Engineer: The target is the bacillithiol system protein YtxJ from Bacillaceae: MDAVVIQTREEFEQLSNQYQNFILFKHSLTCPISAEAKREFDLFCKETDTPVFILYVQKARDLSNEIAFLYSVKHESPQILIFKNNQVIWSDSHSNIKHDLITRQVEQTLK

The starting binder is a nanobody, numbered sequentially rather than by an antibody scheme: QVQLQESGGGLVQAGGSLRLSCAASGNSSSLNNIGWYRQAPGKEREFVAAILKGGGASYADSVKGRFTISRDNAKNTVYLQMNSLKPEDTAVYYCASARLKYWGQGTQVTVSS

Predicted structure:
């Protein structure tokens, strides 16, 4: 499944109203660790039927910071977040973002 | 249950400063993440700043460098120091808990040109 890019609060509100379960990846365009995490995220996206979204921190900084406040999750970049029923039920960051770990967490929390 | 009360709003000239307070009552040891939002007439409510329980602060780009959020856990209070105020900052300012479950009643800030 191809990840959908979001940039605005309105886009995030729409997806959070439409989907009970979804995944958001926060990507930094200028960070080598985030580039590696993006590769792992893309591998996961190829095999998932869970809705997948990406924001670019440089382009959506206010939204990225607001999400951290709304869901009580420390902001990181790169960062991956699993949402279930309007809650973040799992997150990880930096070099911990691996496609096999994401797959296991989705199976344990969403399936 | 938590109640949030804003104070410190008022009328100020452009370039001036105000300090808003958000006092929490109901459980003094549980002051959690607090965010400030603002709403100008005819506009949607917008994020301004937030401070996490651990002290990390974040700001909207439009206020970065001018506003400072801080917390005093002994007083169960969060502050928003607003410097270099502009007419565009005129709004009702609300403090809110995470997930926007609890809101204050709002305090009016008016910046005259």
């Amino acid at each position: 499944m191809d990840a959908v890019v979001i940039q605005t609060r309105e886009e995030f509100e729409q997806l959070s109203n439409q989907y009970q379960n979804f995944i958001l990846f926060k990507h930094s365009l200028t960070c080598p660790i985030s580039a590696e995490a993006k590769r792992e995220f893309d591998l996961f996206c190829k095999e998932t039927d869970t809705p997948v979204f990406i924001l670019y921190v440089q382009k959506a900084r206010d939204l990225s910071n607001e999400i951290a406040f709304l869901y009580s999750v420390k902001h990181e970049s790169p960062q991956i977040l699993i949402f279930k029923n309007n809650q973040v039920i799992w997150s990880d960051s930096h070099s911990n973002i691996k496609h096999d770990l994401i797959t296991r967490q989705v199976e344990q929390t969403l399936k | 249950q938590v109640q949030l009360q804003e104070s410190g709003g008022g009328l100020v000239q452009a370039g001036g400063s105000l300090r808003l307070s958000c006092a929490a009552s109901g459980n003094s040891s549980s002051l959690n993440n607090i965010g400030w939002y603002r709403q100008a007439p005819g506009k949607e409510r917008e994020f301004v700043a937030a401070i996490l329980k651990g002290g990390g602060a974040s700001y909207a780009d439009s206020v970065k460098g001018r506003f400072t959020i801080s917390r005093d856990n002994a007083k169960n209070t969060v502050y928003l120091q607003m410097n270099s105020l502009k007419p565009e900052d005129t709004a009702v300012y609300y403090c809110a808990s995470a997930r926007l479950k609890y809101w204050g009643q709002g305090t009016q800030v008016t910046v005259s040109s």

How does it sit?

Analyst: All structures and binding effects here are computed, and none is measured. The binder lies along a target helix. Its N33, Y37 and A50 gather around target F69, while Y37 and F47 cover E66, and S58 meets N65. In CDR3, R99 and L100 touch target L70. Binder N33 and Y37 also hydrogen-bond to S72 and E66, and binder D61 forms a salt bridge with target R61.

Engineer: Would G35I with S97T likely compromise the binder's hold?

Analyst: Yes, severely, by prediction. Binder G35 in CDR1 and S97 in CDR3 only graze target F69, and the variant has no reliable pose. Branched side chains may crowd this spot, but either mutation could be responsible.

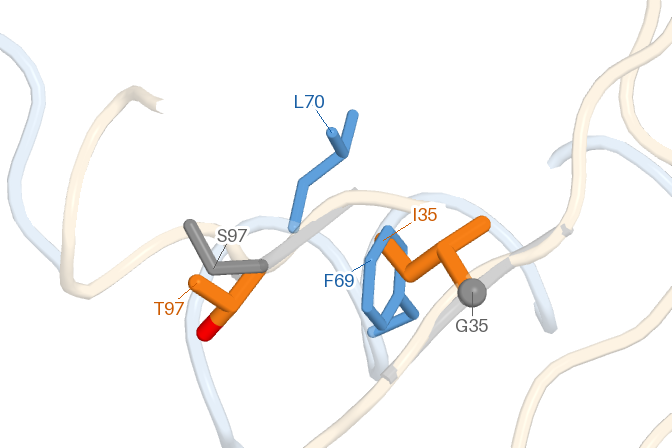
G35I and S97T near target F69 and L70, laid onto the earlier pose, with old side chains gray, new ones orange and target residues blue. Each close-up shows one of several predicted models, with close polar atoms joined by dashes; the text goes by what most predictions agree on, which may be fewer bonds.

Engineer: Claim: R99W binds about as well as the incumbent, our best design so far. True or false?

Analyst: False; it is predicted to bind far worse. Binder R99 makes a backbone-to-backbone hydrogen bond with target L70, whereas tryptophan yields no credible complex. Its rigid double ring may be too bulky here.

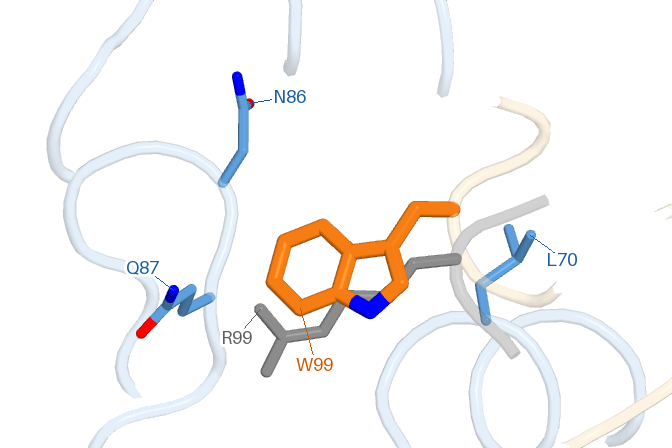
R99W beside target L70, N86 and Q87.

Engineer: For deciding what to keep, should S58R bind worse than the incumbent?

Analyst: Yes, far worse in the model. Binder S58, in CDR2, rests against target N65, and with arginine the docking becomes uncertain. A long, charged side chain may suit that stretch of helix poorly.

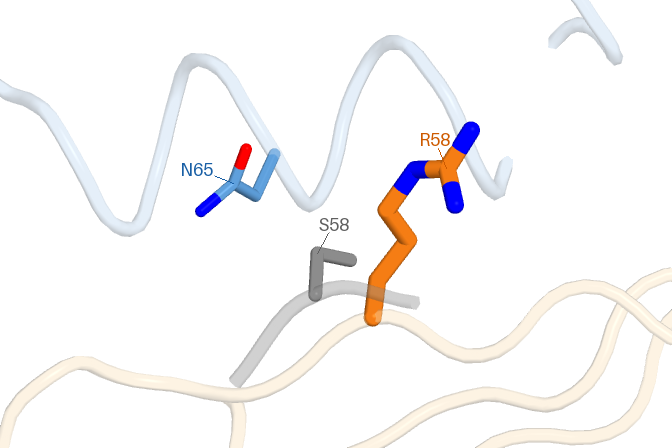
S58R beside target N65.

Engineer: Would R99H likely loosen the grip?

Analyst: Unlikely; the predicted grip stays about the same. Histidine keeps the backbone bond with target L70, adds another to that residue's backbone and leans on Y71. Arginine's charge seems dispensable, but the added contacts bring no clear gain, so R99 stays.

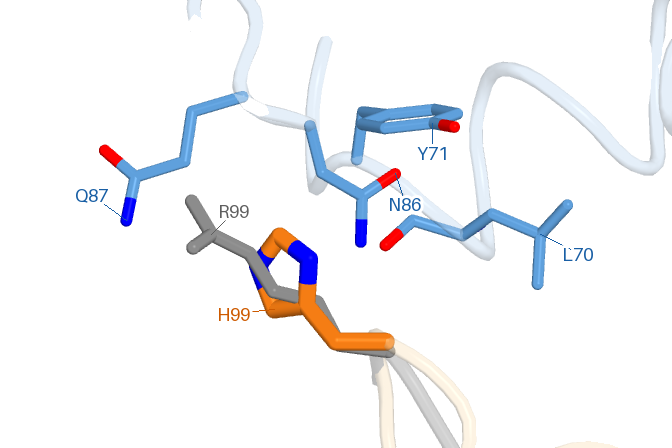
R99H with target L70, Y71, N86 and Q87.

Engineer: True or false: S97N and the incumbent bind about equally.

Analyst: True, as modelled. Asparagine, like serine, only brushes target F69. Binder A98 gains contact with F69 while R99 loses its backbone bond to L70, changes that may offset each other. The starting design remains the incumbent.

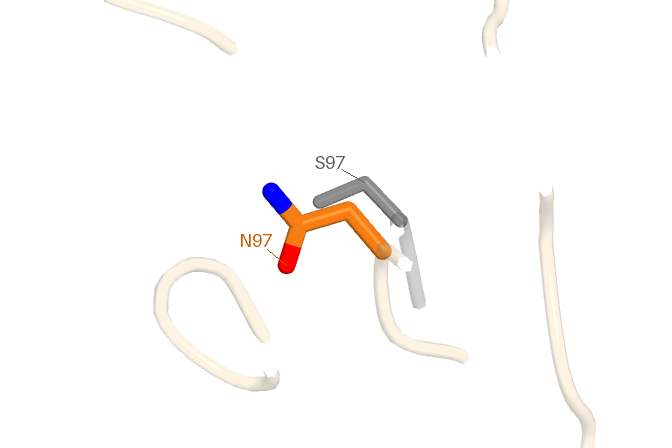
S97N, with no target residue close enough to draw.

Engineer: Should we expect R99S with L100W to bind worse?

Analyst: Yes, the prediction is far worse. Both original CDR3 residues engage target L70, and the variant finds no dependable placement. Tryptophan may overfill the leucine's space, though this step cannot separate that from the shortening at 99.

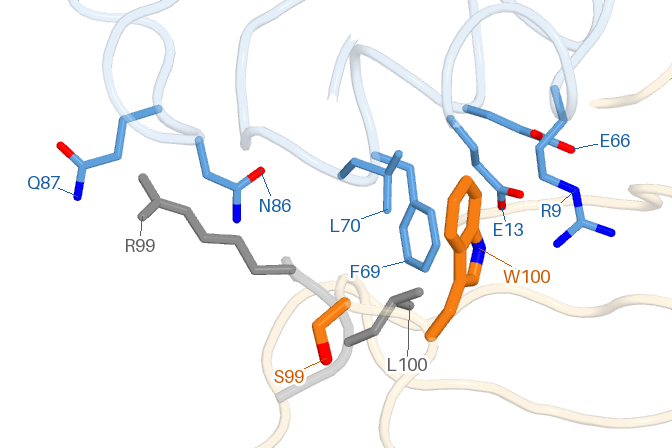
R99S and L100W with target residues including E66, F69, L70 and N86.

Engineer: Is I34M likely to weaken the hold?

Analyst: Yes, the computed hold is much weaker, with no convincing pose. Binder I34, in CDR1, hardly contacts target F69, so the contacts don't explain this. That position usually points into a nanobody's core, and methionine may disturb the loop's support.

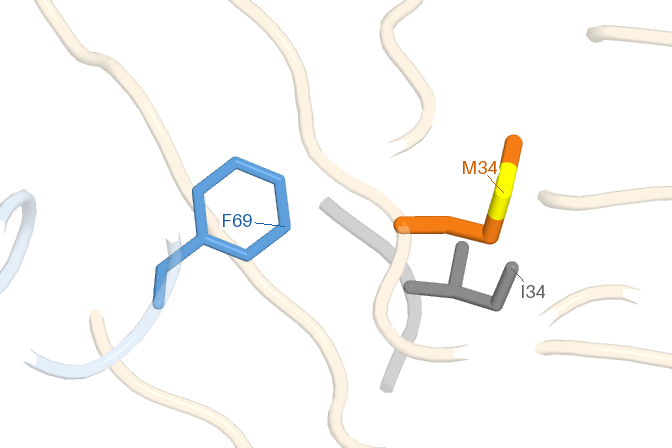
I34M near target F69.

Engineer: Claim: L52F with R99Q binds about as well as the incumbent.

Analyst: False; it is predicted to bind better. In CDR2, L52 only skims target K74, whereas F52 settles against A68 and F69. Binder F47 also reaches F69, and Q99 keeps the backbone bond with L70, although binder R45 now lies near the like-charged target R9. Better nonpolar packing is a plausible cause, but neither mutation is isolated. Both carry forward.

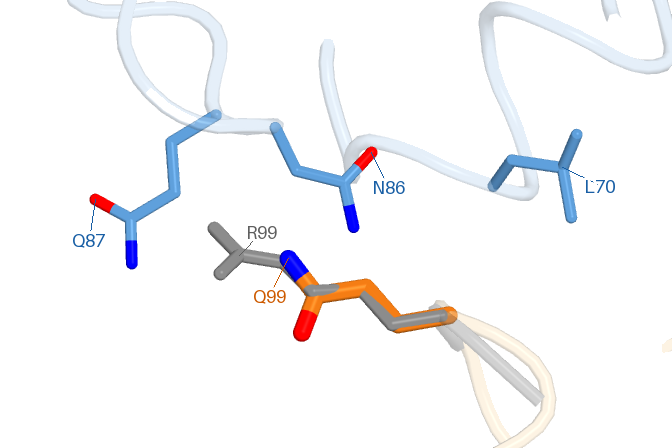
R99Q, one of the two mutations, beside target L70, N86 and Q87.

Engineer: Should F52I bind worse than this new incumbent?

Analyst: No, about the same by prediction. Isoleucine retains target F69 but gives up A68, and binder N33 and F47 stop packing against F69. An aromatic ring thus appears optional at this stage, but F52 stays.

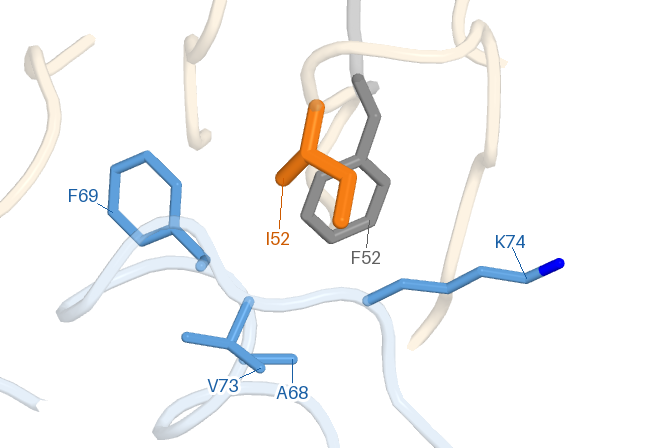
F52I with target A68, F69, V73 and K74.

Engineer: Would G56Y likely compromise the hold?

Analyst: Unlikely; the modelled hold tightens. Binder G56, in CDR2, has no lasting target contact, while tyrosine lies against K74, where a ring can cover the lysine's hydrocarbon stem. Binder F52 also extends its contact to S72, V73 and K74, suggesting the two rings together engage the loop after the helix. Y56 joins the incumbent.

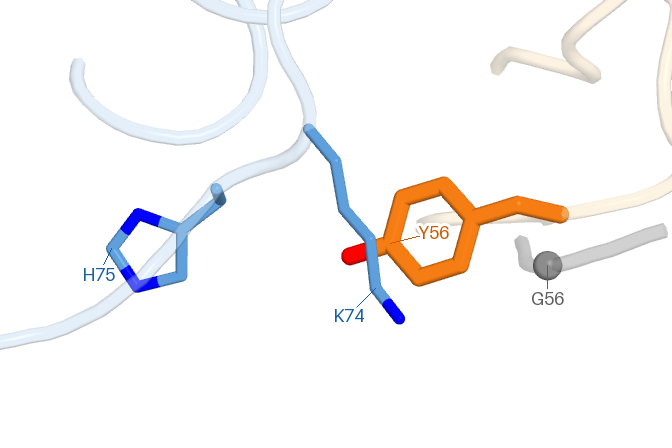
G56Y beside target K74 and H75.

Engineer: True or false: A50L with Y56L matches the incumbent.

Analyst: False; predicted binding is far worse. Binder L50 touches target E66 as well as F69, but L56 leaves K74 and merely grazes N65. Despite new contacts with R9, N65 and D62, binder N33 loses its hydrogen bond to S72 and Y37 its packing on E66. The binder seems to shift, and either mutation could drive that.

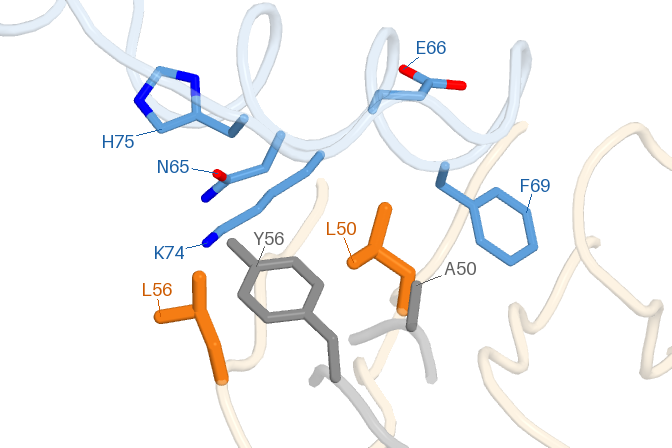
A50L and Y56L with target N65, E66, F69, K74 and H75.

Engineer: Should A50V with Y56I bind worse than the incumbent?

Analyst: Yes, far worse in the model, which gives no trustworthy pose. Valine may crowd target F69 where alanine fits, and isoleucine may not replace the ring against K74. Their effects remain entangled.

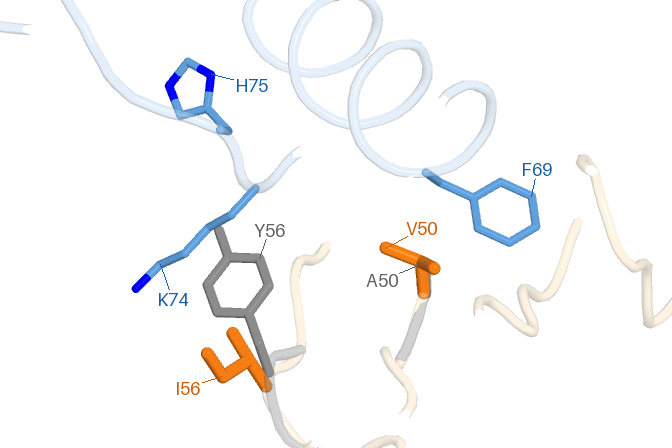
A50V and Y56I near target F69, K74 and H75, laid onto the earlier pose.

Engineer: Would N33F likely weaken the grip?

Analyst: Yes, greatly, by prediction. In CDR1, phenylalanine touches target A68, F69 and S72 but cannot make asparagine's hydrogen bond to S72. Binder F52 loses A68 and F69, so the rings may compete for space. New contacts from binder Y59 and L100 do not compensate.

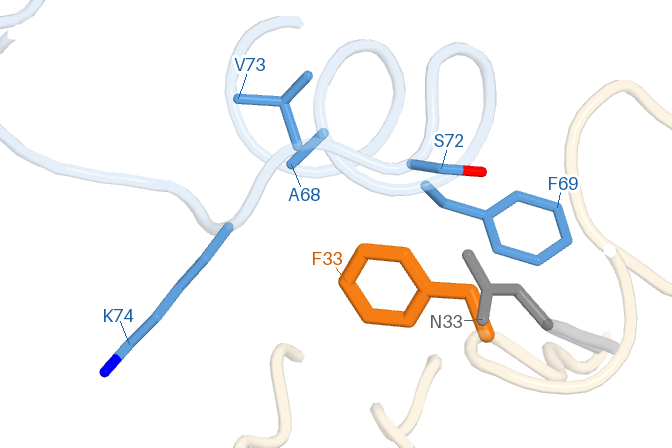
N33F with target A68, F69, S72, V73 and K74.

Engineer: Claim: S58L and the incumbent bind about equally.

Analyst: False; S58L is predicted to bind better and becomes the incumbent. Leucine rests on target N65 as serine does, and binder Y56 gains a hydrogen bond to the backbone of H75. Leucine probably fills the space more fully, without the length and charge of the earlier arginine.

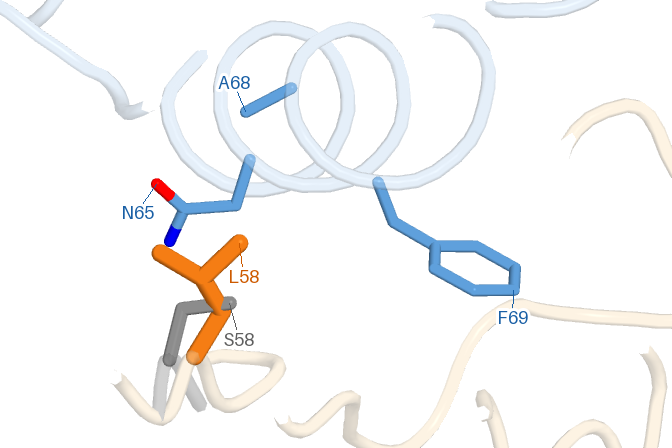
S58L with target N65, A68 and F69.

Engineer: Should we expect worse binding from A50R with F52V?

Analyst: Yes, far worse, with no settled pose in the prediction. Arginine puts bulk and charge where alanine meets target F69, while valine is probably too short to span A68 to K74 as F52 does. Either could suffice.

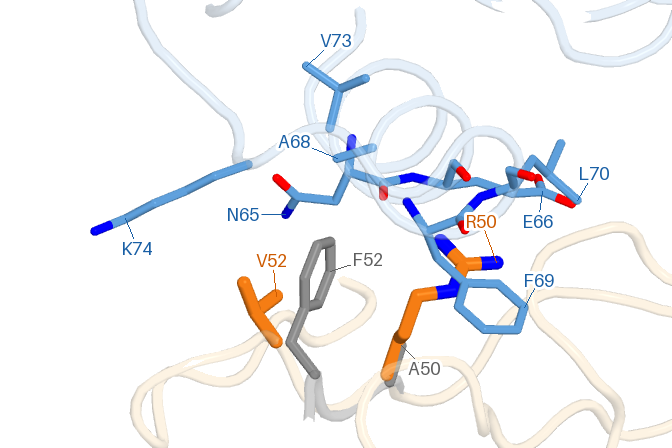
A50R and F52V with target residues including A68, F69 and K74, laid onto the earlier pose.

Engineer: Would I34V with F52T likely compromise the hold?

Analyst: Yes, heavily; no reliable complex is predicted. Small, polar threonine would probably forfeit much of F52's packing on the target helix and loop. But I34, though it scarcely touches F69, is already known to be sensitive, so valine may contribute.

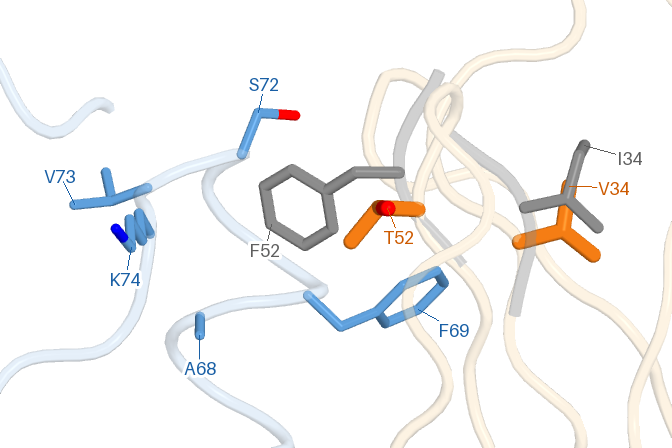
I34V and F52T with target A68, F69, S72, V73 and K74.

Engineer: True or false: A50Y with Q99M binds about like the incumbent.

Analyst: False; it is expected to bind far worse, and its placement is unresolved. Tyrosine may clash with target F69. Binder Q99 by now bonds to the backbones of both L70 and N86, and methionine lacks its polar amide. The blame cannot be divided.

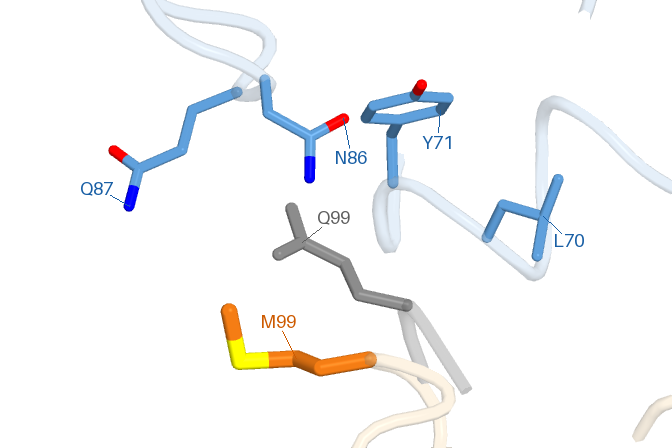
Q99M, one of the two mutations, near target L70, Y71, N86 and Q87, laid onto the earlier pose.

Engineer: Should N33F with Y59N bind worse than the incumbent?

Analyst: Yes, far worse as computed. F33 touches target F69 and S72 but again lacks the hydrogen bond, and binder F52 loses A68, S72 and V73. In CDR2, Y59's backbone bond to N65 gives way to faint contact with D62 and N65. N33F alone is already costly, so Y59N's share is unclear.

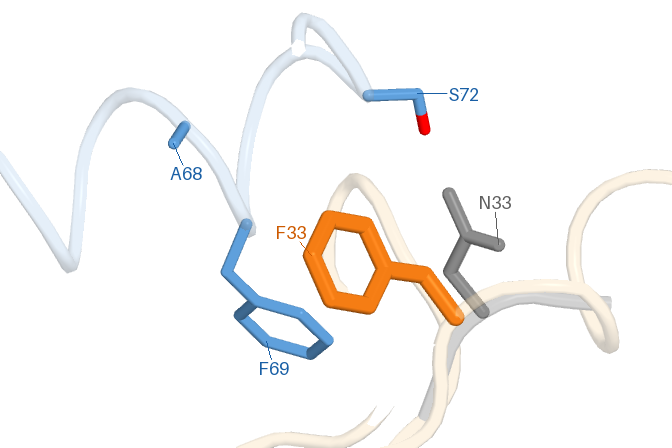
N33F, one of the two mutations, with target A68, F69 and S72.

Engineer: Which design comes out best overall?

Analyst: The one carrying L52F, G56Y, S58L and R99Q, which has a confidently modelled interface and is predicted to bind far better than the start: QVQLQESGGGLVQAGGSLRLSCAASGNSSSLNNIGWYRQAPGKEREFVAAIFKGGYALYADSVKGRFTISRDNAKNTVYLQMNSLKPEDTAVYYCASAQLKYWGQGTQVTVSS

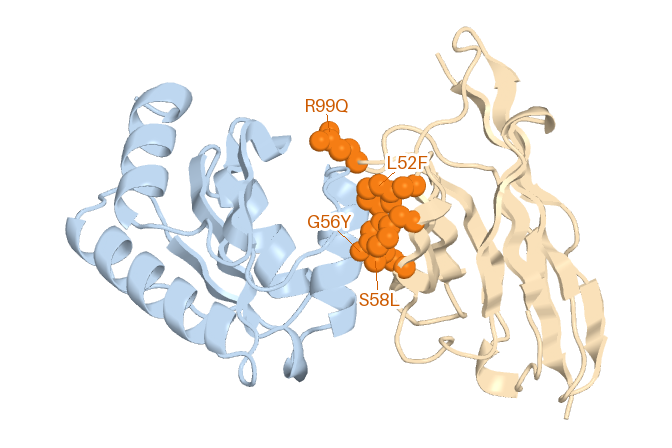
The final complex, with the target pale blue, the binder pale orange and side chains that differ from the start as orange spheres.

Engineer: What does this target want from a binder?

Analyst: The predictions favor enclosing target F69 with binder N33, Y37, F47, A50 and F52, while keeping the hydrogen bonds from N33 to S72 and Y37 to E66. They favor a sizeable hydrophobic residue at 52, tyrosine at 56 against K74 and H75, and leucine at 58 against N65. Beside target L70, the best design has L100 and a polar residue at 99, where arginine, histidine and glutamine all appear workable.

They argue against phenylalanine at 33, methionine at 34, arginine at 58 and tryptophan at 99. Every variant that enlarges A50 also fares far worse, though always alongside another mutation, so keeping alanine there is the cautious choice.